# Recognizing a charged strand and its flanks on ADP-ribose pyrophosphatase

This site on ADP-ribose pyrophosphatase posed a problem of mixed chemistry. Acidic and basic side chains lay close together on a β-strand, with an acidic loop and helix on one flank and nonpolar groups on the other. A binder covering such a surface has to compensate polar groups for the water they lose while also fitting the nonpolar ones.

The target sequence was: MTFEEKTLKSERIYEGKIINLRRDTVTVVNGESQREIVEHRGGAVIAAVKDDGKMLMVKQFRKPVERIMLEVPAGKLDPGEEAADAALRELKEETGYSAVDIRLLTKMYPSVGYSEELLYLYLCTGLTKGETAFDDNEAIDIEEYDIDDLYEMVMNGQIEDGKSQVAILMVKGLLAEGKFQEYLNRSGLSDKTES

The binder was a nanobody with the starting sequence: QVQLQESGGGLVQPGGSLRLSCAASGFTLSDYNNYWVRQAPEKGLEWVSTITAGRGSTYYKDSVKGRFTVSRDNAKNTLYLQMNSLKPEDAAQYYCAARSPTLLVDEFYRGQGTQVTVSS

Folding the sequences together gives this model.
Amino acid sequence: MTFEEKTLKSERIYEGKIINLRRDTVTVVNGESQREIVEHRGGAVIAAVKDDGKMLMVKQFRKPVERIMLEVPAGKLDPGEEAADAALRELKEETGYSAVDIRLLTKMYPSVGYSEELLYLYLCTGLTKGETAFDDNEAIDIEEYDIDDLYEMVMNGQIEDGKSQVAILMVKGLLAEGKFQEYLNRSGLSDKTES
Amino acid sequence: QVQLQESGGGLVQPGGSLRLSCAASGFTLSDYNNYWVRQAPEKGLEWVSTITAGRGSTYYKDSVKGRFTVSRDNAKNTLYLQMNSLKPEDAAQYYCAARSPTLLVDEFYRGQGTQVTVSS
């Protein structure tokens, strides 16, 4: 039976712009211990799949690892923002695309050992590129990949970003089920209810 | 048992207005993403507007922004599309649709449509 750790005391250690850090003193099986906990408002992660089956990817410099990473579009939730709204906003901001259909694939905790961060992974289909100012005013570096190529890149270590690995593997799983074209046809443009 | 029924279509002159309604039965509309889509003769199905499940954030195709407003009355379980400043290119069969906001439940419903005709 798993032992629930009840909080006895909480201390605020750091309050930052992106994260806060607290230290909880908790009950454990044989007494008390401390847990360092990162507070984070979470984010939306977008598996954006075009009608031709290609998936949108972006490149982003990630300061903690000092590298440019190939990732799916993603971004933090604004205060009070619903995750689906954040997904659509971030997709538009990072790629210039809007989506007709948005459906939650999964929720994930990237680092449950110390972080509250929760990521909402959405499948976005029926992609349309707008003619808004974002296309003219931003250097958007969008890359499009075949799902099978992305899968191989995950399996051979070329995609190291965890949320992107999950997104790619889940989309590949939908393809392997033989239902992926059905999901594309159901992006709100399907005529499946016509009979 | 589950049904979406559109109404409110008709003939209108350019610049005119119409309000479409979509009454849902057999399920709660606000538990789903709701959509308006349209199809002109000999053309493909075109997305027009979305209102999301729950609190209901709204989204529009660029060509209708500022002219169309989607809304939902949860007490009446009814979706609306207010169409103002109608143009000839807005003429189409309009459908409402509801789709599960998650892939865990694969539910998709669409009505039979209501015709909007815009002529001078």
């Amino acid at each position: 039976m798993t032992f629930e750790e009840k909080t006895l005391k909480s201390e605020r250690i750091y309050e930052g712009k992106i994260i806060n850090l607290r230290r909880d003193t908790v009950t454990v099986v044989n007494g008390e211990s401390q847990r360092e906990i990162v507070e984070h408002r979470g984010g939306a992660v977008i598996a954006a799949v075009k009608d031709d089956g290609k998936m949108l990817m972006v490149k982003q410099f990630r300061k903690p690892v000092e590298r440019i990473m190939l990732e799916v579009p993603a971004g933090k939730l604004d205060p009070g923002e619903e995750a689906a709204d954040a997904a659509l906003r971030e997709l538009k901001e990072e790629t210039g695309y809007s989506a007709v259909d948005i459906r939650l694939l999964t929720k994930m905790y990237p680092s449950v050992g110390y972080s509250e961060e929760l990521l909402y992974l959405y499948l976005c289909t029926g992609l349309t590129k707008g003619e808004t100012a974002f296309d003219d005013n931003e250097a958007i570096d969008i890359e499009e990949y075949d799902i099978d190529d992305l899968y191989e890149m995950v399996m051979n270590g070329q995609i190291e970003d965890g949320k992107s690995q999950v997104a790619i593997l889940m989309v590949k799983g939908l393809l392997a089920e033989g239902k992926f074209q059905e999901y594309l046809n159901r992006s709100g443009l399907s005529d499946k209810t016509e009979s | 048992q589950v049904q979406l029924q559109e109404s409110g279509g008709g003939l209108v002159q350019p610049g005119g207005s119409l309000r479409l309604s979509c009454a849902a039965s057999g399920f709660t509309l606000s538990d789903y993403n709701n959509y308006w889509v349209r199809q002109a003769p000999e053309k493909g199905l075109e997305w027009v507007s979305t209102i999301t499940a729950g609190r209901g954030s709204t989204y529009y195709k660029d060509s209708v922004k500022g002219r169309f407003t989607v809304s939902r009355d949860n007490a009446k379980n009814t979706l609306y599309l207010q169409m103002n400043s109608l143009k000839p290119e807005d003429a189409a069969q309009y459908y409402c649709a509801a789709r599960s906001p998650t892939l865990l439940v694969d539910e998709f419903y669409r009505g039979q449509g209501t015709q909007v005709t815009v002529s001078s």

Each candidate in this ranked series carried one nanobody mutation and was compared with the running best. All structures and effects came from computational prediction, and none was measured. Residues are numbered sequentially along each chain, not by an antibody scheme.

## 1. Ser57 to His

Mutating Ser57 to His in CDR2 was predicted to impair binding. The serine hydroxyl had formed a hydrogen bond with Asp85 on a target helix. An imidazole ring may have been too bulky to take its place, but the candidate could not be placed reliably on the target, so its contacts were unknown.

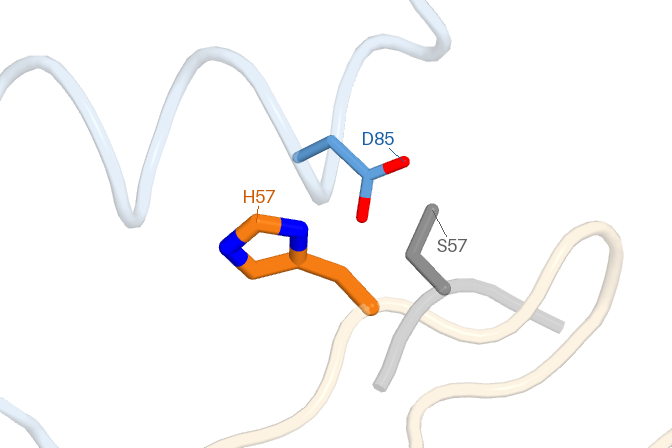
Ser57 to His beside target Asp85, with the old side chain in gray, the new one in orange and the target in blue. Here and below, any dashes link polar atoms that lie close in one sampled model; only those that persist from model to model count as bonds in the text.

## 2. Arg55 to Asp

The candidate carrying Arg55 to Asp, also in CDR2, was predicted to bind more weakly. Arginine had lain against target Glu82 in a salt bridge and donated a hydrogen bond to the backbone of target Gly80. No dependable arrangement emerged for the mutant, though repulsion between aspartate and this acidic loop was a plausible cause.

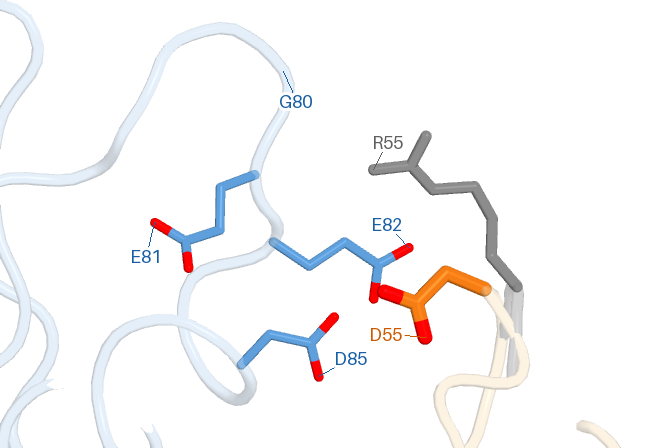
Arg55 to Asp, overlaid on the earlier design's pose, near target Gly80, Glu81, Glu82 and Asp85.

## 3. Arg99 to Leu

In CDR3, Arg99 to Leu weakened predicted binding. The arginine had rested against Asp101 and Arg103 of the target strand, pairing with the aspartate despite the positive charge nearby. Leucine cannot form that salt bridge, which may explain the loss, although the modelled complex was too uncertain to show it.

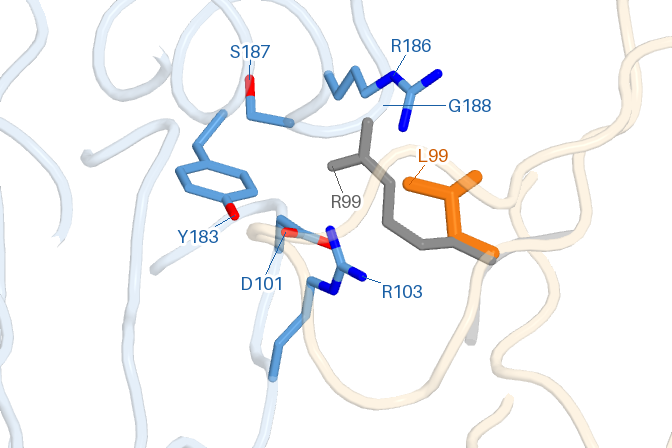
Arg99 to Leu, superimposed on the earlier pose, with target Asp101, Arg103 and Arg186.

## 4. Arg99 to Glu

Arg99 to Glu was predicted to impair binding severely. A carboxylate might have suited target Arg103, but it also replaced the partner of target Asp101 with a like charge. The result suggested that the aspartate mattered more, though there was no trustworthy structure to confirm this. The starting design remained the running best.

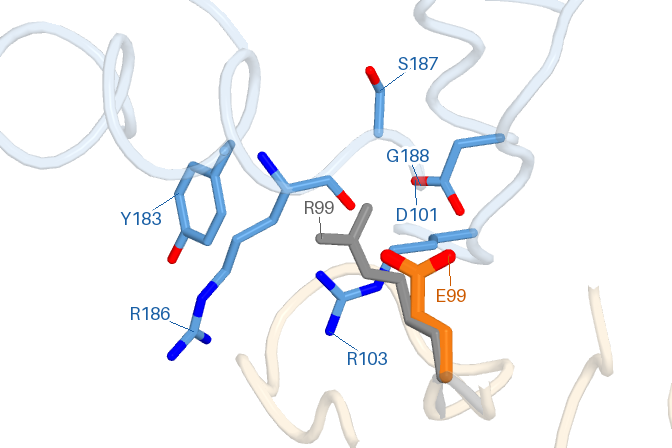
Arg99 to Glu, laid onto the earlier pose, near target Asp101, Arg103 and Arg186.

## 5. Leu103 to Val

With Leu103 mutated to Val in CDR3, the nanobody was predicted to bind more tightly. Leucine had contacted target Arg103, Leu105, Leu174 and Tyr183. Valine kept the main-chain hydrogen bond to target Leu104 and settled against the target's strand residues Leu104, Leu105 and Leu123. A short, β-branched side chain favors an extended backbone, which may have suited this pairing with the strand. The candidate became the running best.

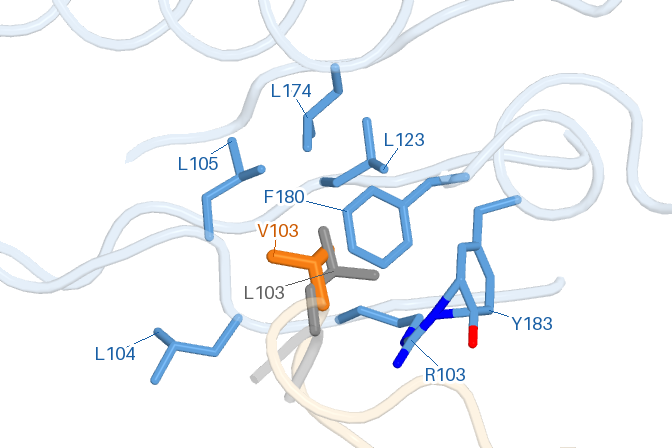
Leu103 to Val among target Arg103, Leu104, Leu105, Leu123, Leu174 and Tyr183.

## 6. Arg55 to Ser

Arg55 to Ser left predicted binding essentially unchanged. Serine still touched target Glu82, but the salt bridge was gone. That ion pair apparently contributed little, as often happens where water competes for the charges. The running best kept its arginine.

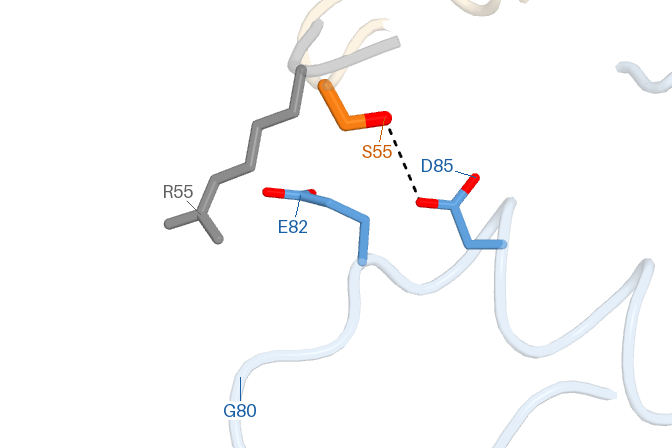
Arg55 to Ser beside target Gly80, Glu82 and Asp85.

## 7. Thr52 to Leu

Mutating Thr52 to Leu in CDR2 was predicted to improve binding greatly. Threonine had only grazed target Asp85, whereas leucine also reached target Ala84 and Ile102, still lightly. It may have excluded water between the target's helix and strand, but such faint contacts did not account for the size of the gain. The new running best carried both Leu52 and Val103.

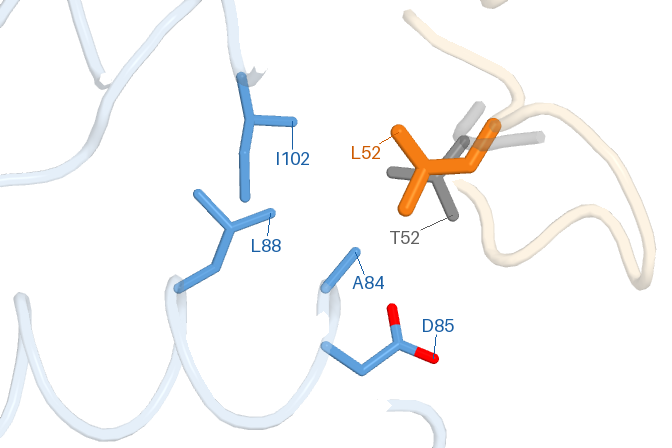
Thr52 to Leu with target Ala84, Asp85, Leu88 and Ile102.

## 8. Arg99 to Phe

The Arg99 to Phe candidate was predicted to bind far more weakly. The ring lay against target Arg103, Arg186 and Leu189, but the salt bridge to target Asp101 disappeared. Elsewhere, binder Asp106 gained a salt bridge with target Arg186, while binder Leu45 lost its contact with target Ser190 and its backbone hydrogen bonds to target Asp191. The ring may therefore have disturbed the target's C-terminal loop as well as removing a useful charge.

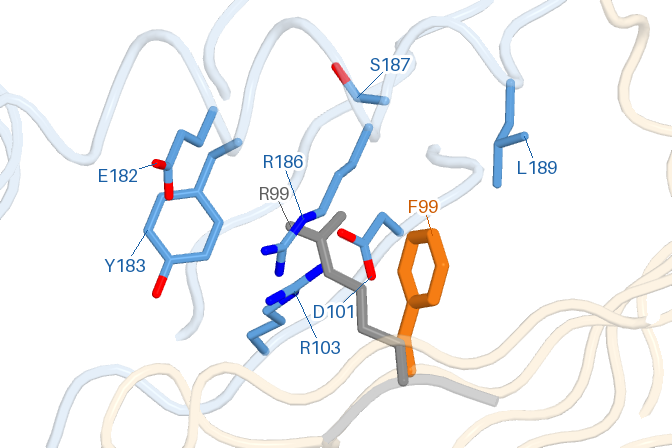
Arg99 to Phe among target Asp101, Arg103, Arg186 and Leu189.

## 9. Arg99 to Ala

Trimming Arg99 to Ala was predicted to impair binding. The methyl group scarcely reached target Arg103 and offered nothing to target Asp101. Binder Asp106 and Phe108 picked up contacts with target Arg186, but binder Leu45 and Phe108 lost others further along that loop. Since a small side chain also fared poorly, the missing salt bridge seemed the common cause at this position.

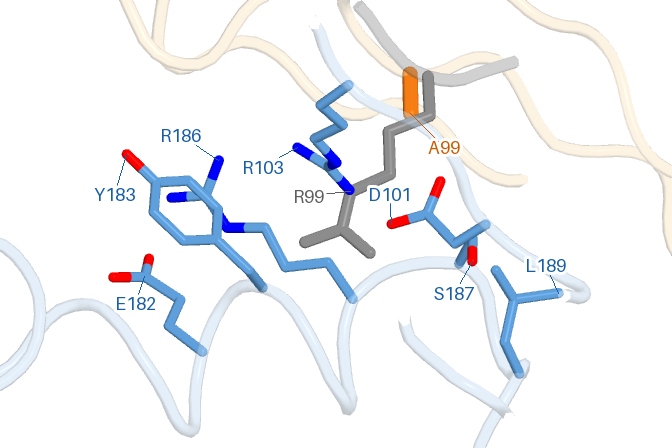
Arg99 to Ala near target Asp101, Arg103 and Arg186.

## 10. Asn33 to Val

In CDR1, Asn33 to Val lowered the predicted affinity. The asparagine amide had formed a hydrogen bond with the backbone of target Ile102, a residue that valine merely brushed. Although similar in size, valine has no polar side-chain group, and it probably left that backbone site without a partner.

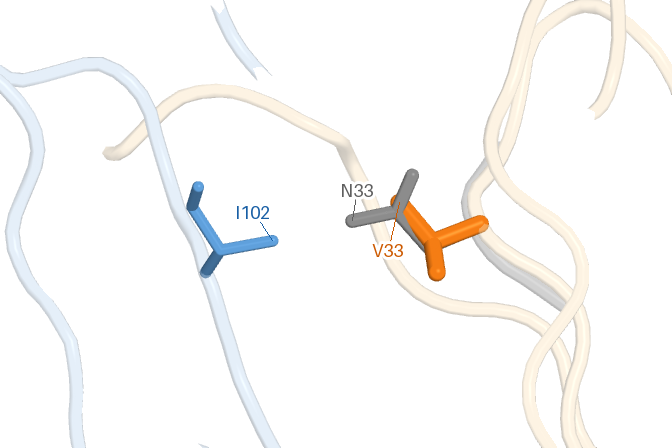
Asn33 to Val next to target Ile102.

## 11. Ser57 to Ala

Ser57 to Ala gave a candidate predicted to bind more weakly. Removing the hydroxyl reduced the hydrogen bond with target Asp85 to a glancing contact. A new hydrogen bond from the backbone of binder Val103 to target Tyr183 apparently did not compensate, suggesting that serine offered more than small size.

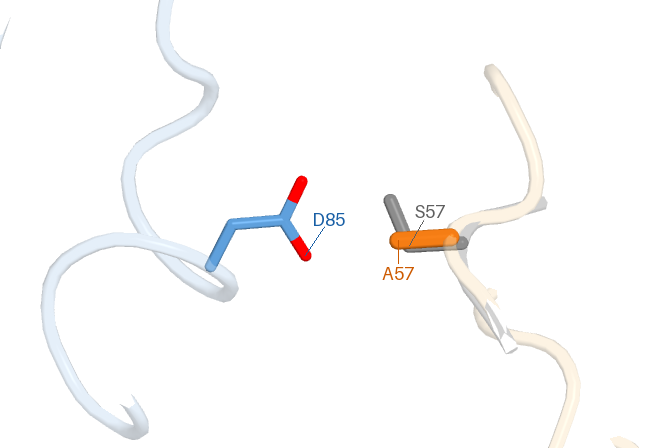
Ser57 to Ala beside target Asp85.

## 12. Arg55 to Gln

Mutating Arg55 to Gln made no appreciable difference to predicted binding. Glutamine gave up the bond to the target's Gly80 backbone but stayed against target Glu82, with a hydrogen bond in place of the salt bridge. Together with serine and aspartate, it suggested that this position tolerated neutral polar groups but disfavored negative charge. Arginine was retained.

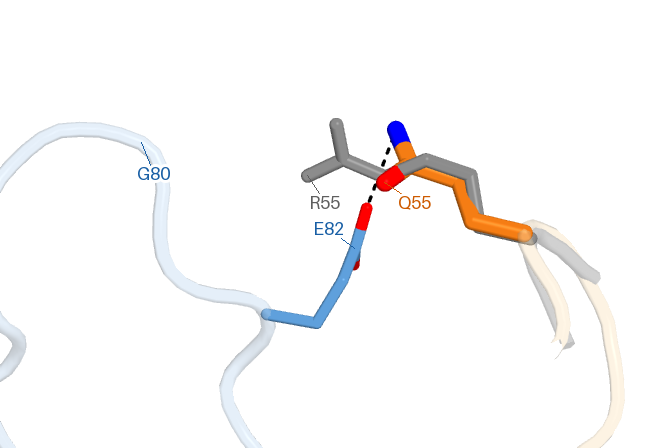
Arg55 to Gln with target Gly80 and Glu82.

## 13. Arg99 to Leu

Arg99 to Leu, now in the nanobody carrying Leu52 and Val103, was again predicted to impair binding. Leucine touched target Arg103 but did not engage target Asp101. Backbone hydrogen bonds were also lost between binder Leu45 and target Asp191, and between binder Trp47 and target Leu189. An aliphatic chain seemed able to mimic part of arginine's packing, but not the work of its charged tip.

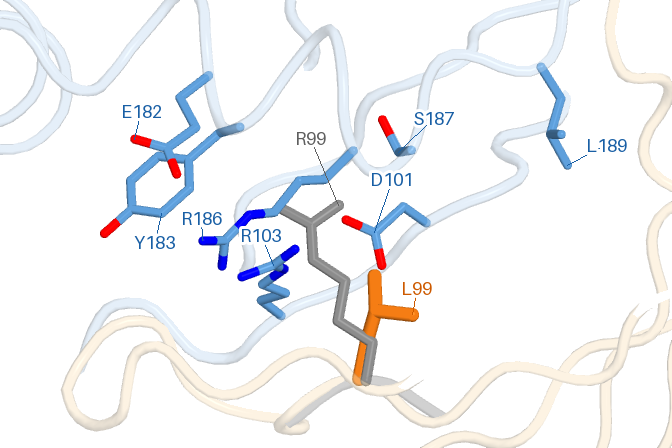
Arg99 to Leu among target Asp101, Arg103, Arg186 and Leu189.

## 14. Ser57 to Asn

With Ser57 mutated to Asn, weaker binding was predicted. Asparagine preserved a hydrogen bond to target Asp85 and pressed against that residue, while binder Leu45 lost contact with target Ser190. The local contacts did not explain the decline, though the longer amide may have made the bond with poorer geometry.

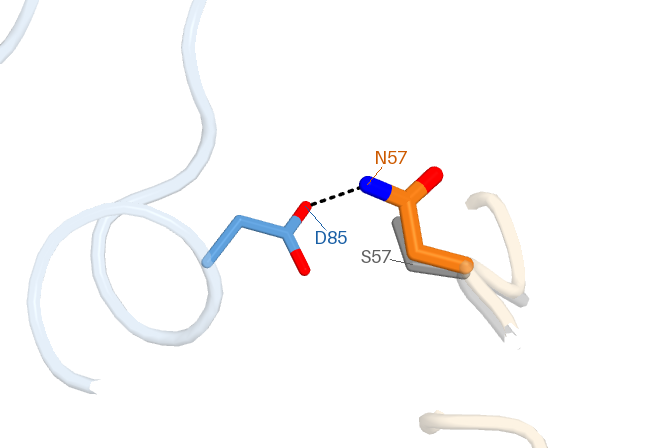
Ser57 to Asn next to target Asp85.

## 15. Phe108 to Gln

Phe108 to Gln, in CDR3, was predicted to impair binding. The ring had covered target Gly188 and Leu189, whereas glutamine made a hydrogen bond to the Gly188 backbone. The backbones of binder Thr102 and Val105 gained hydrogen bonds to target Arg103, but binder Leu45 lost its hold on target Gly188 and Asp191. A broad nonpolar face probably supported this loop better than an amide did.

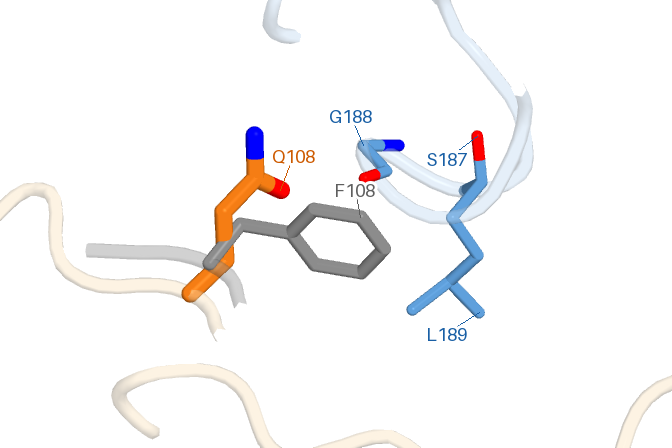
Phe108 to Gln beside target Ser187, Gly188 and Leu189.

## 16. Val103 to Phe

Enlarging Val103 to Phe caused a steep fall in predicted binding. In the running best, valine lay against target Arg103 and Leu105. Phenylalanine kept the main-chain bond to target Leu104 and the contact with Leu105, but reached toward target Leu174 and Tyr183, as leucine had. Binder Thr102 lost its hydrogen bond to the target's Leu104 backbone, and binder Arg99 no longer rested on target Arg103. The added bulk may have pried CDR3 from the strand.

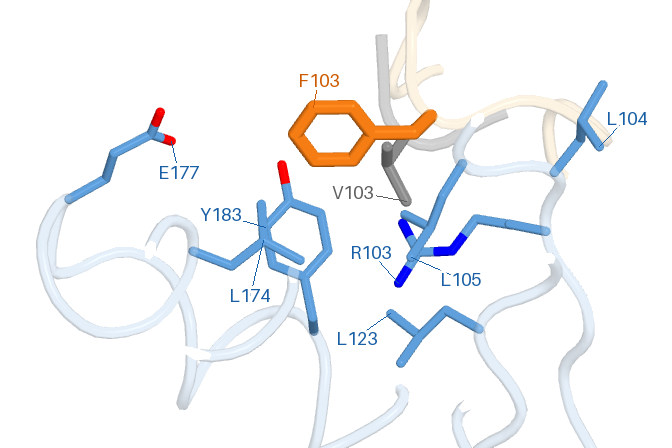
Val103 to Phe among target Arg103, Leu104, Leu105, Leu174 and Tyr183.

## 17. Leu52 to Ile

The Leu52 to Ile candidate was predicted to bind more weakly. Both isomers lightly touched target Ala84, Asp85 and Ile102, although binder Leu45 lost contact with target Ser190. The local contacts left the difference unexplained. Because isoleucine and threonine both branch at the β-carbon, that shape may have fitted poorly here. Leucine was retained.

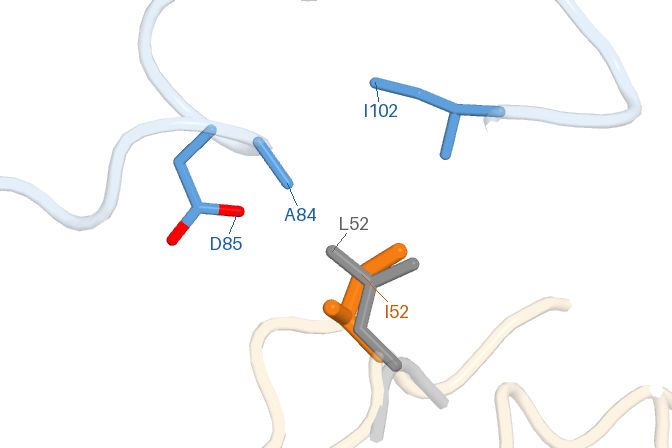
Leu52 to Ile with target Ala84, Asp85 and Ile102.

## What the site asked of a binder

The best design overall combined Thr52 to Leu with Leu103 to Val. Its interface was modelled with confidence, and it was predicted to bind far more tightly than the starting nanobody.

Its sequence was: QVQLQESGGGLVQPGGSLRLSCAASGFTLSDYNNYWVRQAPEKGLEWVSTILAGRGSTYYKDSVKGRFTVSRDNAKNTLYLQMNSLKPEDAAQYYCAARSPTVLVDEFYRGQGTQVTVSS

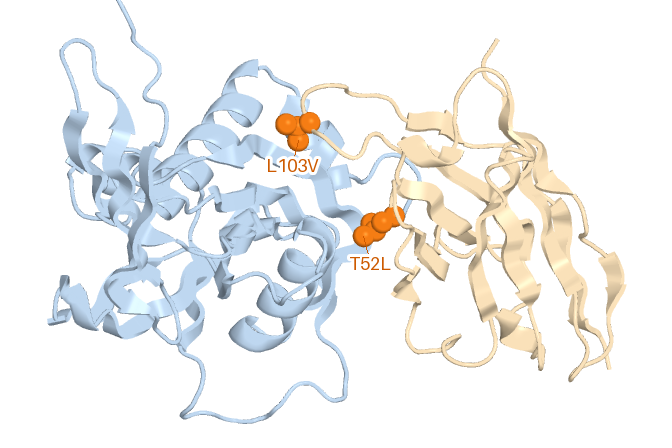
The whole final complex, with the target in pale blue, the binder in pale orange and the mutated side chains Leu52 and Val103 as orange spheres.

Along the target strand, the predictions favored main-chain pairing between CDR3 and target Leu104, with a compact valine at binder position 103. They also favored arginine at binder position 99, opposite target Asp101, and a hydrogen-bonding asparagine at binder position 33, facing the backbone of target Ile102.

At the helix bearing target Asp85, the preferred binder residues were leucine at 52 and serine, with its small hydroxyl, at 57. On the other flank, aromatic binder Phe108 suited the target's C-terminal loop. Framework residues Leu45 and Trp47 also held that loop in the model, although neither was varied. Binder position 55 was more permissive, accepting arginine, serine or glutamine.

For the binder, the predictions argued against negative charge at 55 or 99, loss of the arginine at 99, extra bulk at 57 or 103, and β-branching at 52. They likewise disfavored removing the polar groups at 33 and 57, or exchanging the ring at 108 for an amide.